A tryptophan on a helix of the target, a bacterial 2'-5' RNA ligase family protein, is the landmark of this binding site. A proline-rich loop carrying a tyrosine and a second loop bearing two glutamates make up much of the rest.

Target sequence: MKKITYADQTVHWEDWWHGYYYGAFYIFPPEAVMKEVDALRAQYDPKSAGFCRAHISLSEPLQRKITLADVDALRSDLGSIPPFEISYGPLRTHPPYPGVTYTIRPEEEFDTLRKVIHGNQLFQGVELKRSKIVPHMTIAEFITMEQTHKLFEKLKGEVTSGTFWCKEIVLAVPDNEMYFHPVLSIPLGTGS

Starting minibinder, 63 residues: SFFHFPLSIYLDNEEDARQFLEAAVEVYGPDSEYVRKVLKAIRKKFGDDGMRSIYEAVMRKRR

Co-folded model of the target and the binder:
Amino acid sequence: MKKITYADQTVHWEDWWHGYYYGAFYIFPPEAVMKEVDALRAQYDPKSAGFCRAHISLSEPLQRKITLADVDALRSDLGSIPPFEISYGPLRTHPPYPGVTYTIRPEEEFDTLRKVIHGNQLFQGVELKRSKIVPHMTIAEFITMEQTHKLFEKLKGEVTSGTFWCKEIVLAVPDNEMYFHPVLSIPLGTGS
Amino acid sequence: SFFHFPLSIYLDNEEDARQFLEAAVEVYGPDSEYVRKVLKAIRKKFGDDGMRSIYEAVMRKRR
């Protein structure tokens, strides 16, 4: 396992940033999809684009540094989950919360993947808040409700829905500026 | 969303707070536990007078 570099200058961090110090697991779309969605993110929510590229959130934030033993356990447990096809779109909103996202399906495979991840020793004793959140890929979220409505109406006829294969999960860790970098990929089972 | 945000993210200024409270009232109703939680957060940030002003603006539109 490659050495993971963690942020070492965090005195300027906002209070809620600290909960993410050890990172979290994500699905990243393939480069073609990521480039398309990132263009929208940069245009309509540069603050969100300043945290991460286009992604689908999977896990709670880690409460400690991941170890080789944690990774080995995850590889073993994920070996029972075959790669699956994700559809993204249509766009939706999530009132009362501002933001425009792609709908992500299928929810059942996503929920199964999330349960396997959260069964790992990394998440022992952690409150599972994300299990109550539908899967989504965000275009914008640091906008107002008025901006949300206008953006949704503007984009709902313009953006492309599509599919891609989920073949791995990715640990991403924030740097000193709270930008998340992929640092470790763990494949799903038998899809290699 | 990418993060599990504190409510303060939605309350940068009085107009943002008004828009968020209006949406919360629409979804959950004015007497809901969630709206009470949002009002508490608004009061903490803007004081009693600020919260009253924001609340009145939202409820006036609902008449």

Every structure and every effect on binding described here is computed by a predictive model rather than measured.

At the start, the binder's N-terminal loop lies across the tryptophan, W16, while its first helix runs along target residues P95 to Y97 and T144 to E146. Each variant makes two substitutions in the running best, initially the starting design, so their separate effects can only be inferred.

## Variant 1: F2Y and H4M

In the binder's loop, F2 rests against target Y26, C52, H55 and F180, with backbone hydrogen bonds to R130 and E141. Binder H4 touches target K129 and makes a backbone hydrogen bond to Y20.

The F2Y/H4M variant is predicted to keep about the same affinity, and the starting design stays. Y2 now meets target H136 and M4 meets I133, while binder F3 leaves W16 and Y20 for those same partners. The loop appears to trade one arrangement for a comparable one.

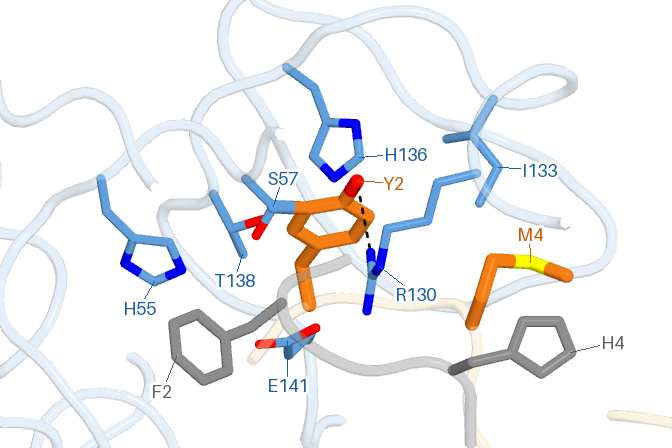
F2Y and H4M, with old side chains in gray, new ones in orange, and target residues including H55, I133 and H136 in blue. Only one of the repeated predictions is pictured each time, with dashes for its possible hydrogen bonds; the description keeps to bonds found in a majority of the models.

## Variant 2: S1Q and Y28W

Binder S1 hydrogen-bonds through its backbone to target R130 and H136, and Y28, in the first helix, leans on target P96.

Following S1Q and Y28W, the target is expected to be bound worse than by the running best. Q1 preserves the backbone bonds, but W28 only grazes P96, and binder Q19 no longer lies against target E146. The larger ring may fit poorly beside the proline.

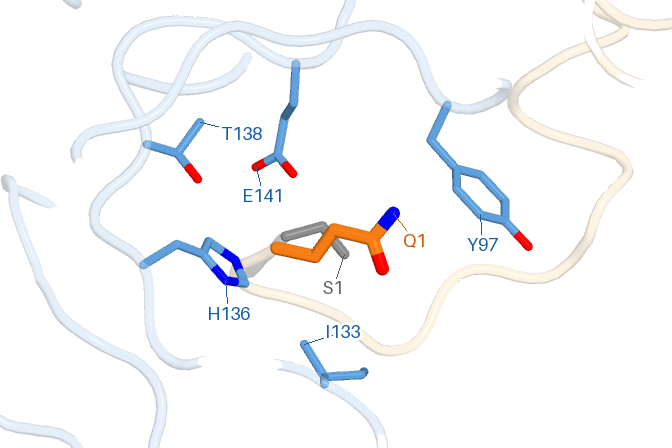
S1Q with target Y97, I133, H136, T138 and E141.

## Variant 3: D16S and A23L

Both positions lie in the binder's first helix, where D16 brushes target T144 and A23 sits against P96 and M145.

On this prediction, D16S with A23L would make binding weaker. S16 has no lasting contact. L23 keeps both partners, but binder Q19 loses its hydrogen bonds to the backbone of target M145 and E146, suggesting that leucine's bulk props the helix away.

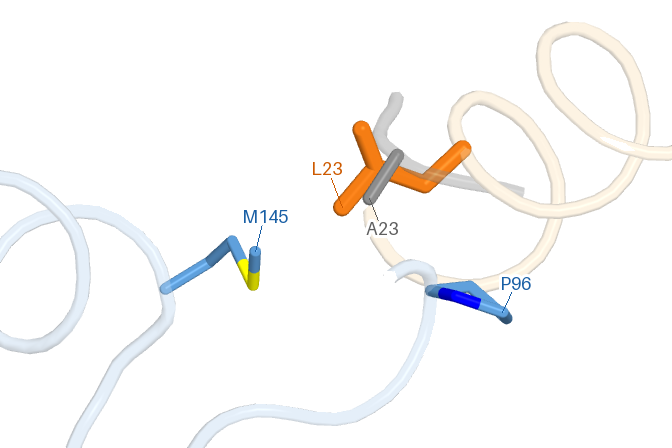
A23L with target P96 and M145.

## Variant 4: H4G and I9V

In the binder's loop, H4 contacts target Y20 and K129, and I9 lies against W16 and F142.

Per the model, H4G with I9V probably boosts affinity, and this variant becomes the running best. V9 retains both aromatic partners, while G4 scarcely reaches target R130. Binder F2 moves from target Y26 and C52 to H94 and H136. Glycine's backbone freedom may let the loop settle more comfortably, although valine could also contribute.

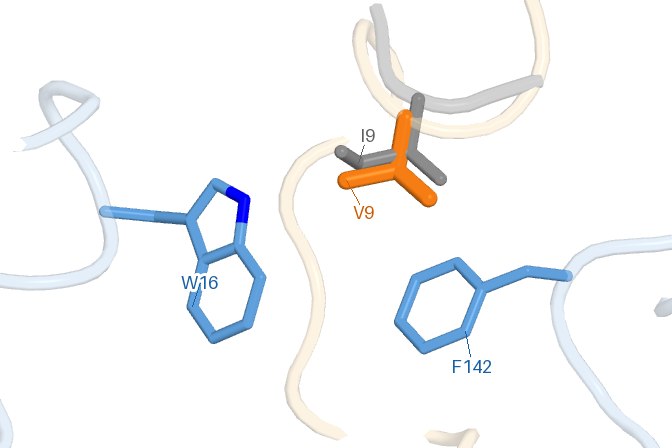
I9V with target W16 and F142.

## Variant 5: A23G and A24V

In the binder's first helix, A23 contacts target P96 and M145, and A24 now only skims P96.

The A23G/A24V variant's computed affinity probably sinks below the running best. V24 makes fuller contact with P96, but G23 hardly reaches it and loses M145, and binder Q19 again gives up its bonds to the target backbone. Glycine removes a packing methyl group, and both new residues suit a helix less well than alanine, which may explain the loss.

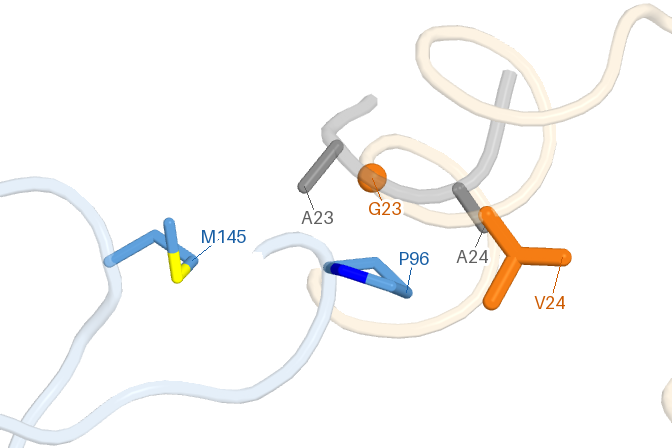
A23G and A24V with target P96 and M145.

## Variant 6: F3K and F20L

Binder F3, in the loop, now touches target Y97 and I133, while F20, in the first helix, covers P96, Y97 and P98.

The predicted effect of F3K with F20L is unfavorable for binding. K3 finds several target partners, including a hydrogen bond to T138 and a salt bridge with E141, but L20 reaches only P98, and binder Y10 slips off Y97. The new polar bonds apparently fail to repay the cost of desolvation and lost aromatic packing.

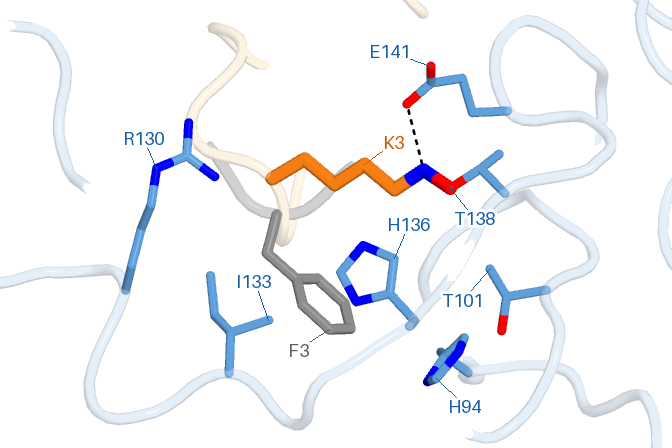
F3K among target residues including R130, H136, T138 and E141.

## Variant 7: F5L and Q19R

The binder's loop residue F5 nestles against target W16, E141 and F142. From the first helix, Q19 hydrogen-bonds to target T144 and the backbone of M145 and E146.

The F5L/Q19R variant loses a great deal of predicted affinity. L5 keeps W16 and F142 but not E141, and R19 replaces the hydrogen bonds with a salt bridge to E146. A flexible charge pair is probably a poor substitute for an amide matched to the target backbone.

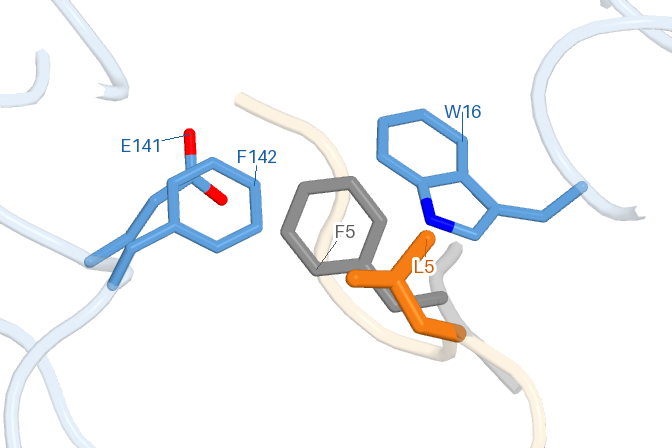
F5L with target W16, E141 and F142.

## Variant 8: P6A and Y10W

In the binder's loop, P6 rests on target W16, and Y10 on Y97 and P98.

Following P6A and Y10W, the target is expected to be bound far worse than by the running best. A6 still touches W16 and W10 adds target E141 and F142, but the binder shifts: F5 leaves W16, and F2 leaves H94 and H136. A larger ring in a less rigid loop may displace its neighbors.

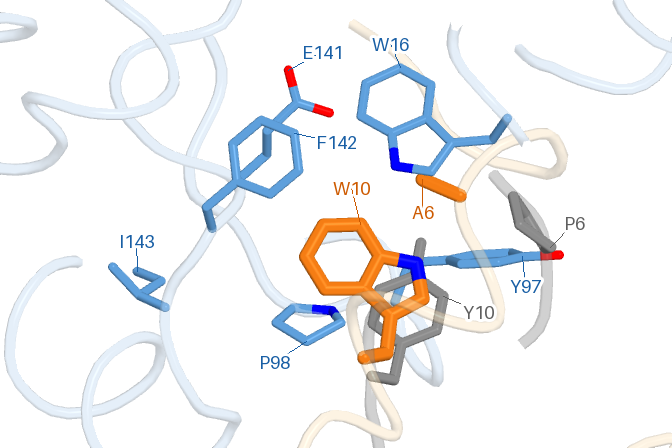
Y10W and P6A with target residues including W16, Y97, P98 and F142.

## Variant 9: F5M and Q19S

Binder F5 presents its ring to target W16, E141 and F142, and Q19 bonds along T144 to E146.

On this prediction, F5M with Q19S would make binding much weaker. M5 holds only W16. S19 hydrogen-bonds to E146 and the M145 backbone but misses T144. Serine seems too short to reproduce glutamine's network, and methionine lacks the flat face that suits aromatic partners.

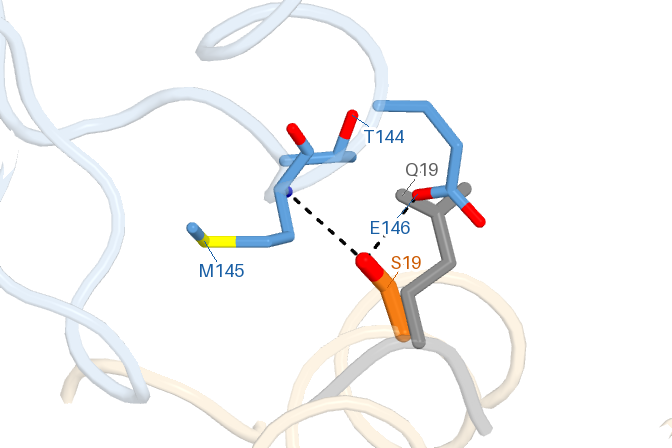
Q19S with target T144, M145 and E146.

## Variant 10: F2Y and Y34F

Binder F2 lies against target H94 and H136, with a backbone bond to E141. Y34, in the second helix, hydrogen-bonds to target Y97.

Per the model, F2Y with Y34F probably raises affinity, and both join the running best. Y2 hydrogen-bonds to H94 and also contacts target Y97, I133 and V134, while F34 settles against P96 and Y97. Either the new bond or the new packing could be responsible. F2Y formed no such bond in variant 1, so its effect may depend on the surrounding loop.

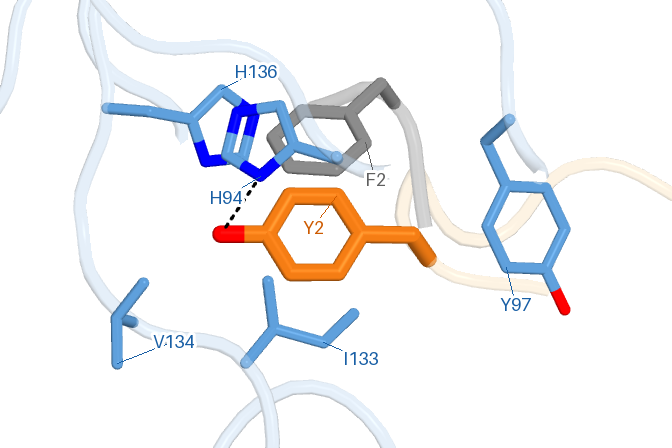
F2Y, with the old binder laid onto the new pose, beside target H94, Y97, I133, V134 and H136.

## Variant 11: G4P and Y10Q

In the binder's loop, G4 passes lightly by target Y20 and I133, and Y10 sits against Y97 and P98.

The G4P/Y10Q variant's modelled affinity probably falls far below the running best. P4 gains target R130, but Q10 loses Y97, and binder F20 loses P98. Removing the ring likely loosens this aromatic cluster, and proline may restrict a backbone that needs to bend.

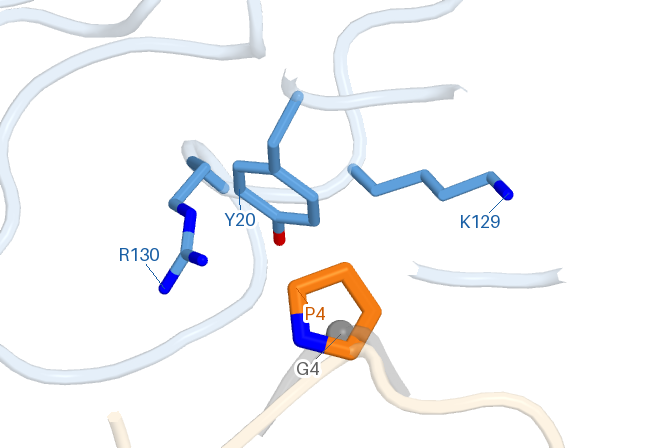
G4P with target Y20, K129 and R130.

## Variant 12: Y10W and V27I

Binder Y10 contacts target Y97 and P98, while V27, in the first helix, contacts P95 and P96.

The computed effect of Y10W with V27I is strongly unfavorable for binding. Both residues keep their partners, and W10 adds target E141, so the contacts do not explain the loss. The recurrence of Y10W from variant 8 casts suspicion on tryptophan without isolating it.

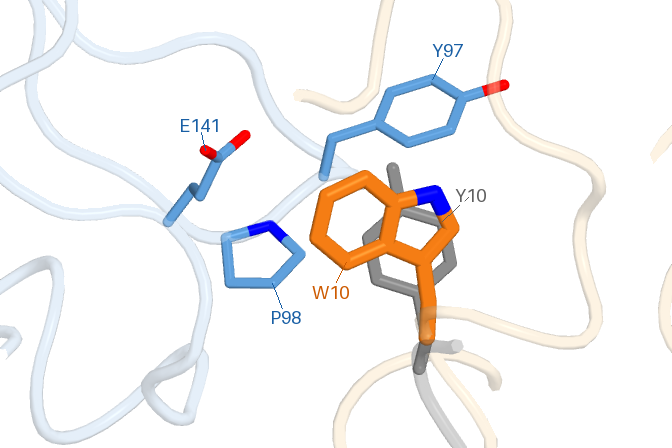
Y10W with target Y97, P98 and E141.

## Variant 13: P6A and F34M

Binder P6 lies on target W16, and F34 reaches from the second helix to P96 and Y97.

The P6A/F34M variant is predicted to lose affinity sharply. A6 makes no persistent contact, and M34 keeps only Y97. Binder V27 also parts from P96, and Q19 loses its bond to target T144. Both original rings probably help seat the binder against the target's own rings.

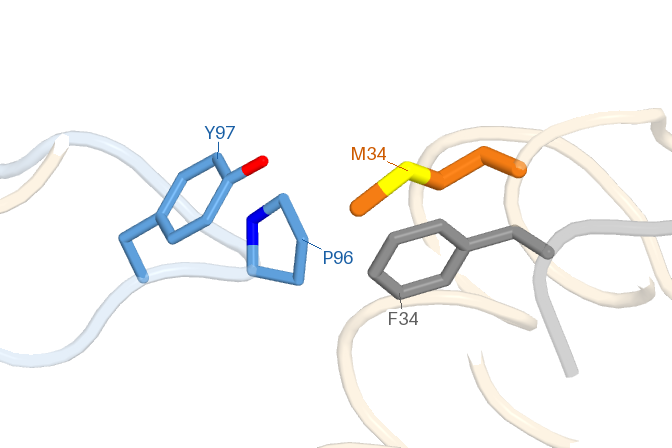
F34M with target P96 and Y97.

## Variant 14: Y2P and F3G

Near the binder's tip, Y2 hydrogen-bonds to target H94 and touches Y97, I133 and V134. Binder F3 lies among H94, Y97, T101 and H136.

Following Y2P and F3G, the target is expected to be bound about as well as by the running best, which is retained. P2 contacts H94, Y97 and H136, while G3 makes only glancing contact. That two aromatic rings can go at so little cost suggests that the tip contributes less than its contacts imply, or that proline compensates.

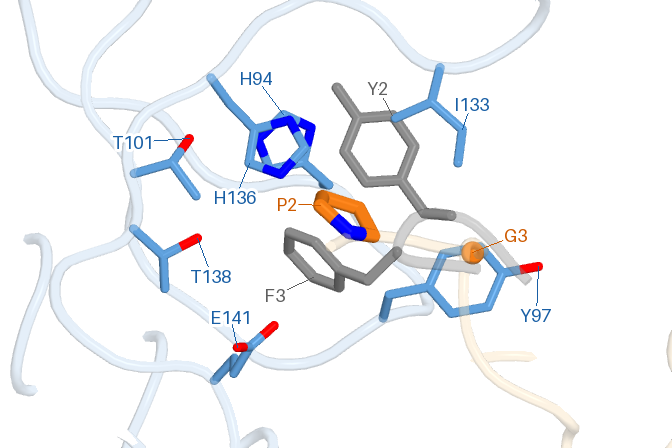
Y2P and F3G with target residues including H94, Y97, T101 and H136.

## Variant 15: F3L and A23L

Binder F3 occupies the patch formed by target H94, Y97, T101 and H136, and A23 faces P96 and M145.

On this prediction, F3L with A23L would make binding far weaker. The binder cannot be placed reliably, so no new contacts can be read. Since position 3 tolerated glycine in variant 14 and A23L also featured in variant 3, crowding at position 23 is a plausible contributor.

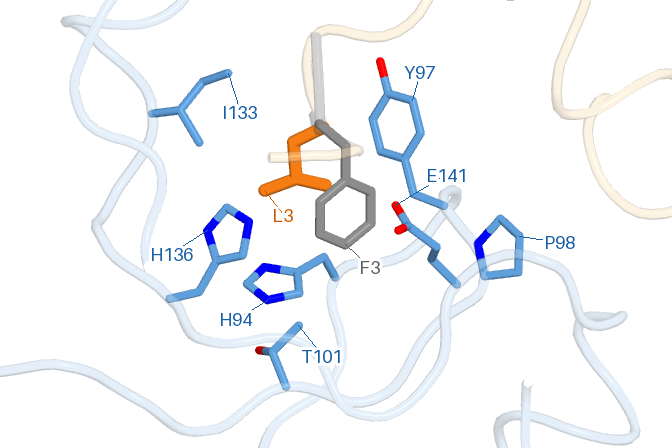
F3L with target residues including H94, Y97, T101 and H136.

## Variant 16: D16L and Q19M

In the binder's first helix, D16 just reaches target T144, while Q19 bonds to T144 and the backbone of M145 and E146.

Per the model, D16L with Q19M probably lowers affinity greatly. L16 remains peripheral. M19 touches T144 but makes none of the hydrogen bonds, and binder A23 loses M145. Methionine is close to glutamine in size, which points to the amide as the missing feature.

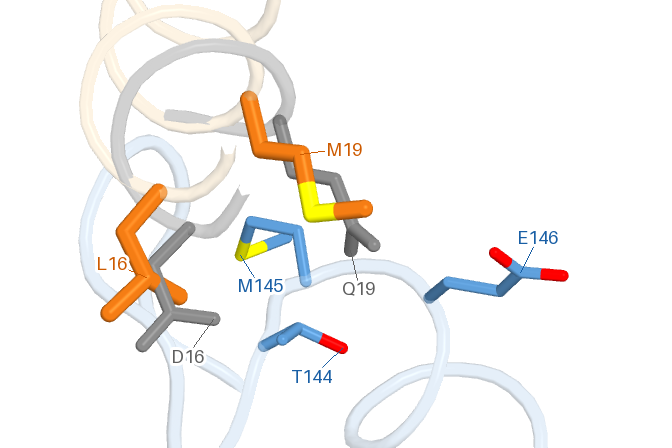
Q19M and D16L with target T144, M145 and E146.

## Variant 17: D16A and A24S

On the same binder helix, D16 lies at the fringe of target T144, and A24 rests against P96.

The D16A/A24S variant's predicted affinity probably rises above the running best, and both substitutions are kept. A16 and S24 have the same contacts as their predecessors, leaving the gain unexplained. Alanine may steady the helix or ease repulsion from the target's acidic loop.

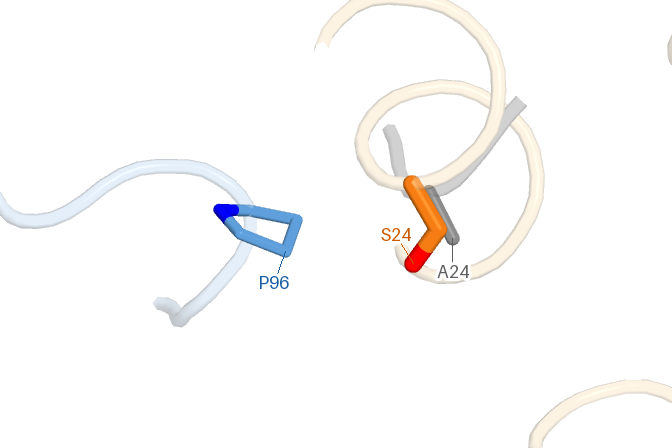
A24S with target P96.

## What the target asks of a binder

The best design overall is variant 17, which carries F2Y, H4G, I9V, D16A, A24S and Y34F. Its interface is modelled with confidence, and its predicted binding is far better than that of the starting design.

Final sequence: SYFGFPLSVYLDNEEAARQFLEASVEVYGPDSEFVRKVLKAIRKKFGDDGMRSIYEAVMRKRR

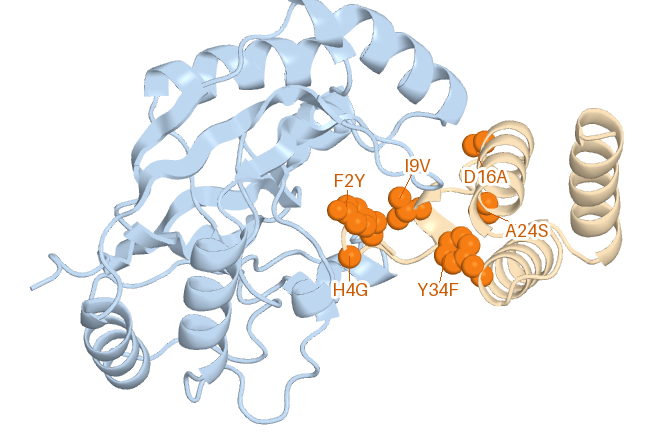
The final complex, with the target in pale blue, the binder in pale orange, and side chains that differ from the start as orange spheres.

The predictions favor a glutamine at binder position 19, bonded along target T144 to E146; every variant replacing it fares far worse. They also favor close-fitting cover for target P95 to P98, supplied by binder Y10, F20, A23, V27, Y28 and F34. At target W16, they favor the rings of binder F5 and P6, with a small branched side chain such as valine at position 9.

The binder's tip appears more adaptable, though the best design has tyrosine at position 2, hydrogen-bonded to target H94, and glycine at 4. Small side chains suit positions 16 and 24, in the combination of alanine and serine.

With the caution that all substitutions come in pairs, the predictions argue against leucine or glycine at binder position 23, tryptophan at 10 or 28, and removal of the rings at 5, 6, 10, 20 or 34. New salt bridges bring no predicted gain here when they come at the expense of ring packing or the glutamine's hydrogen bonds.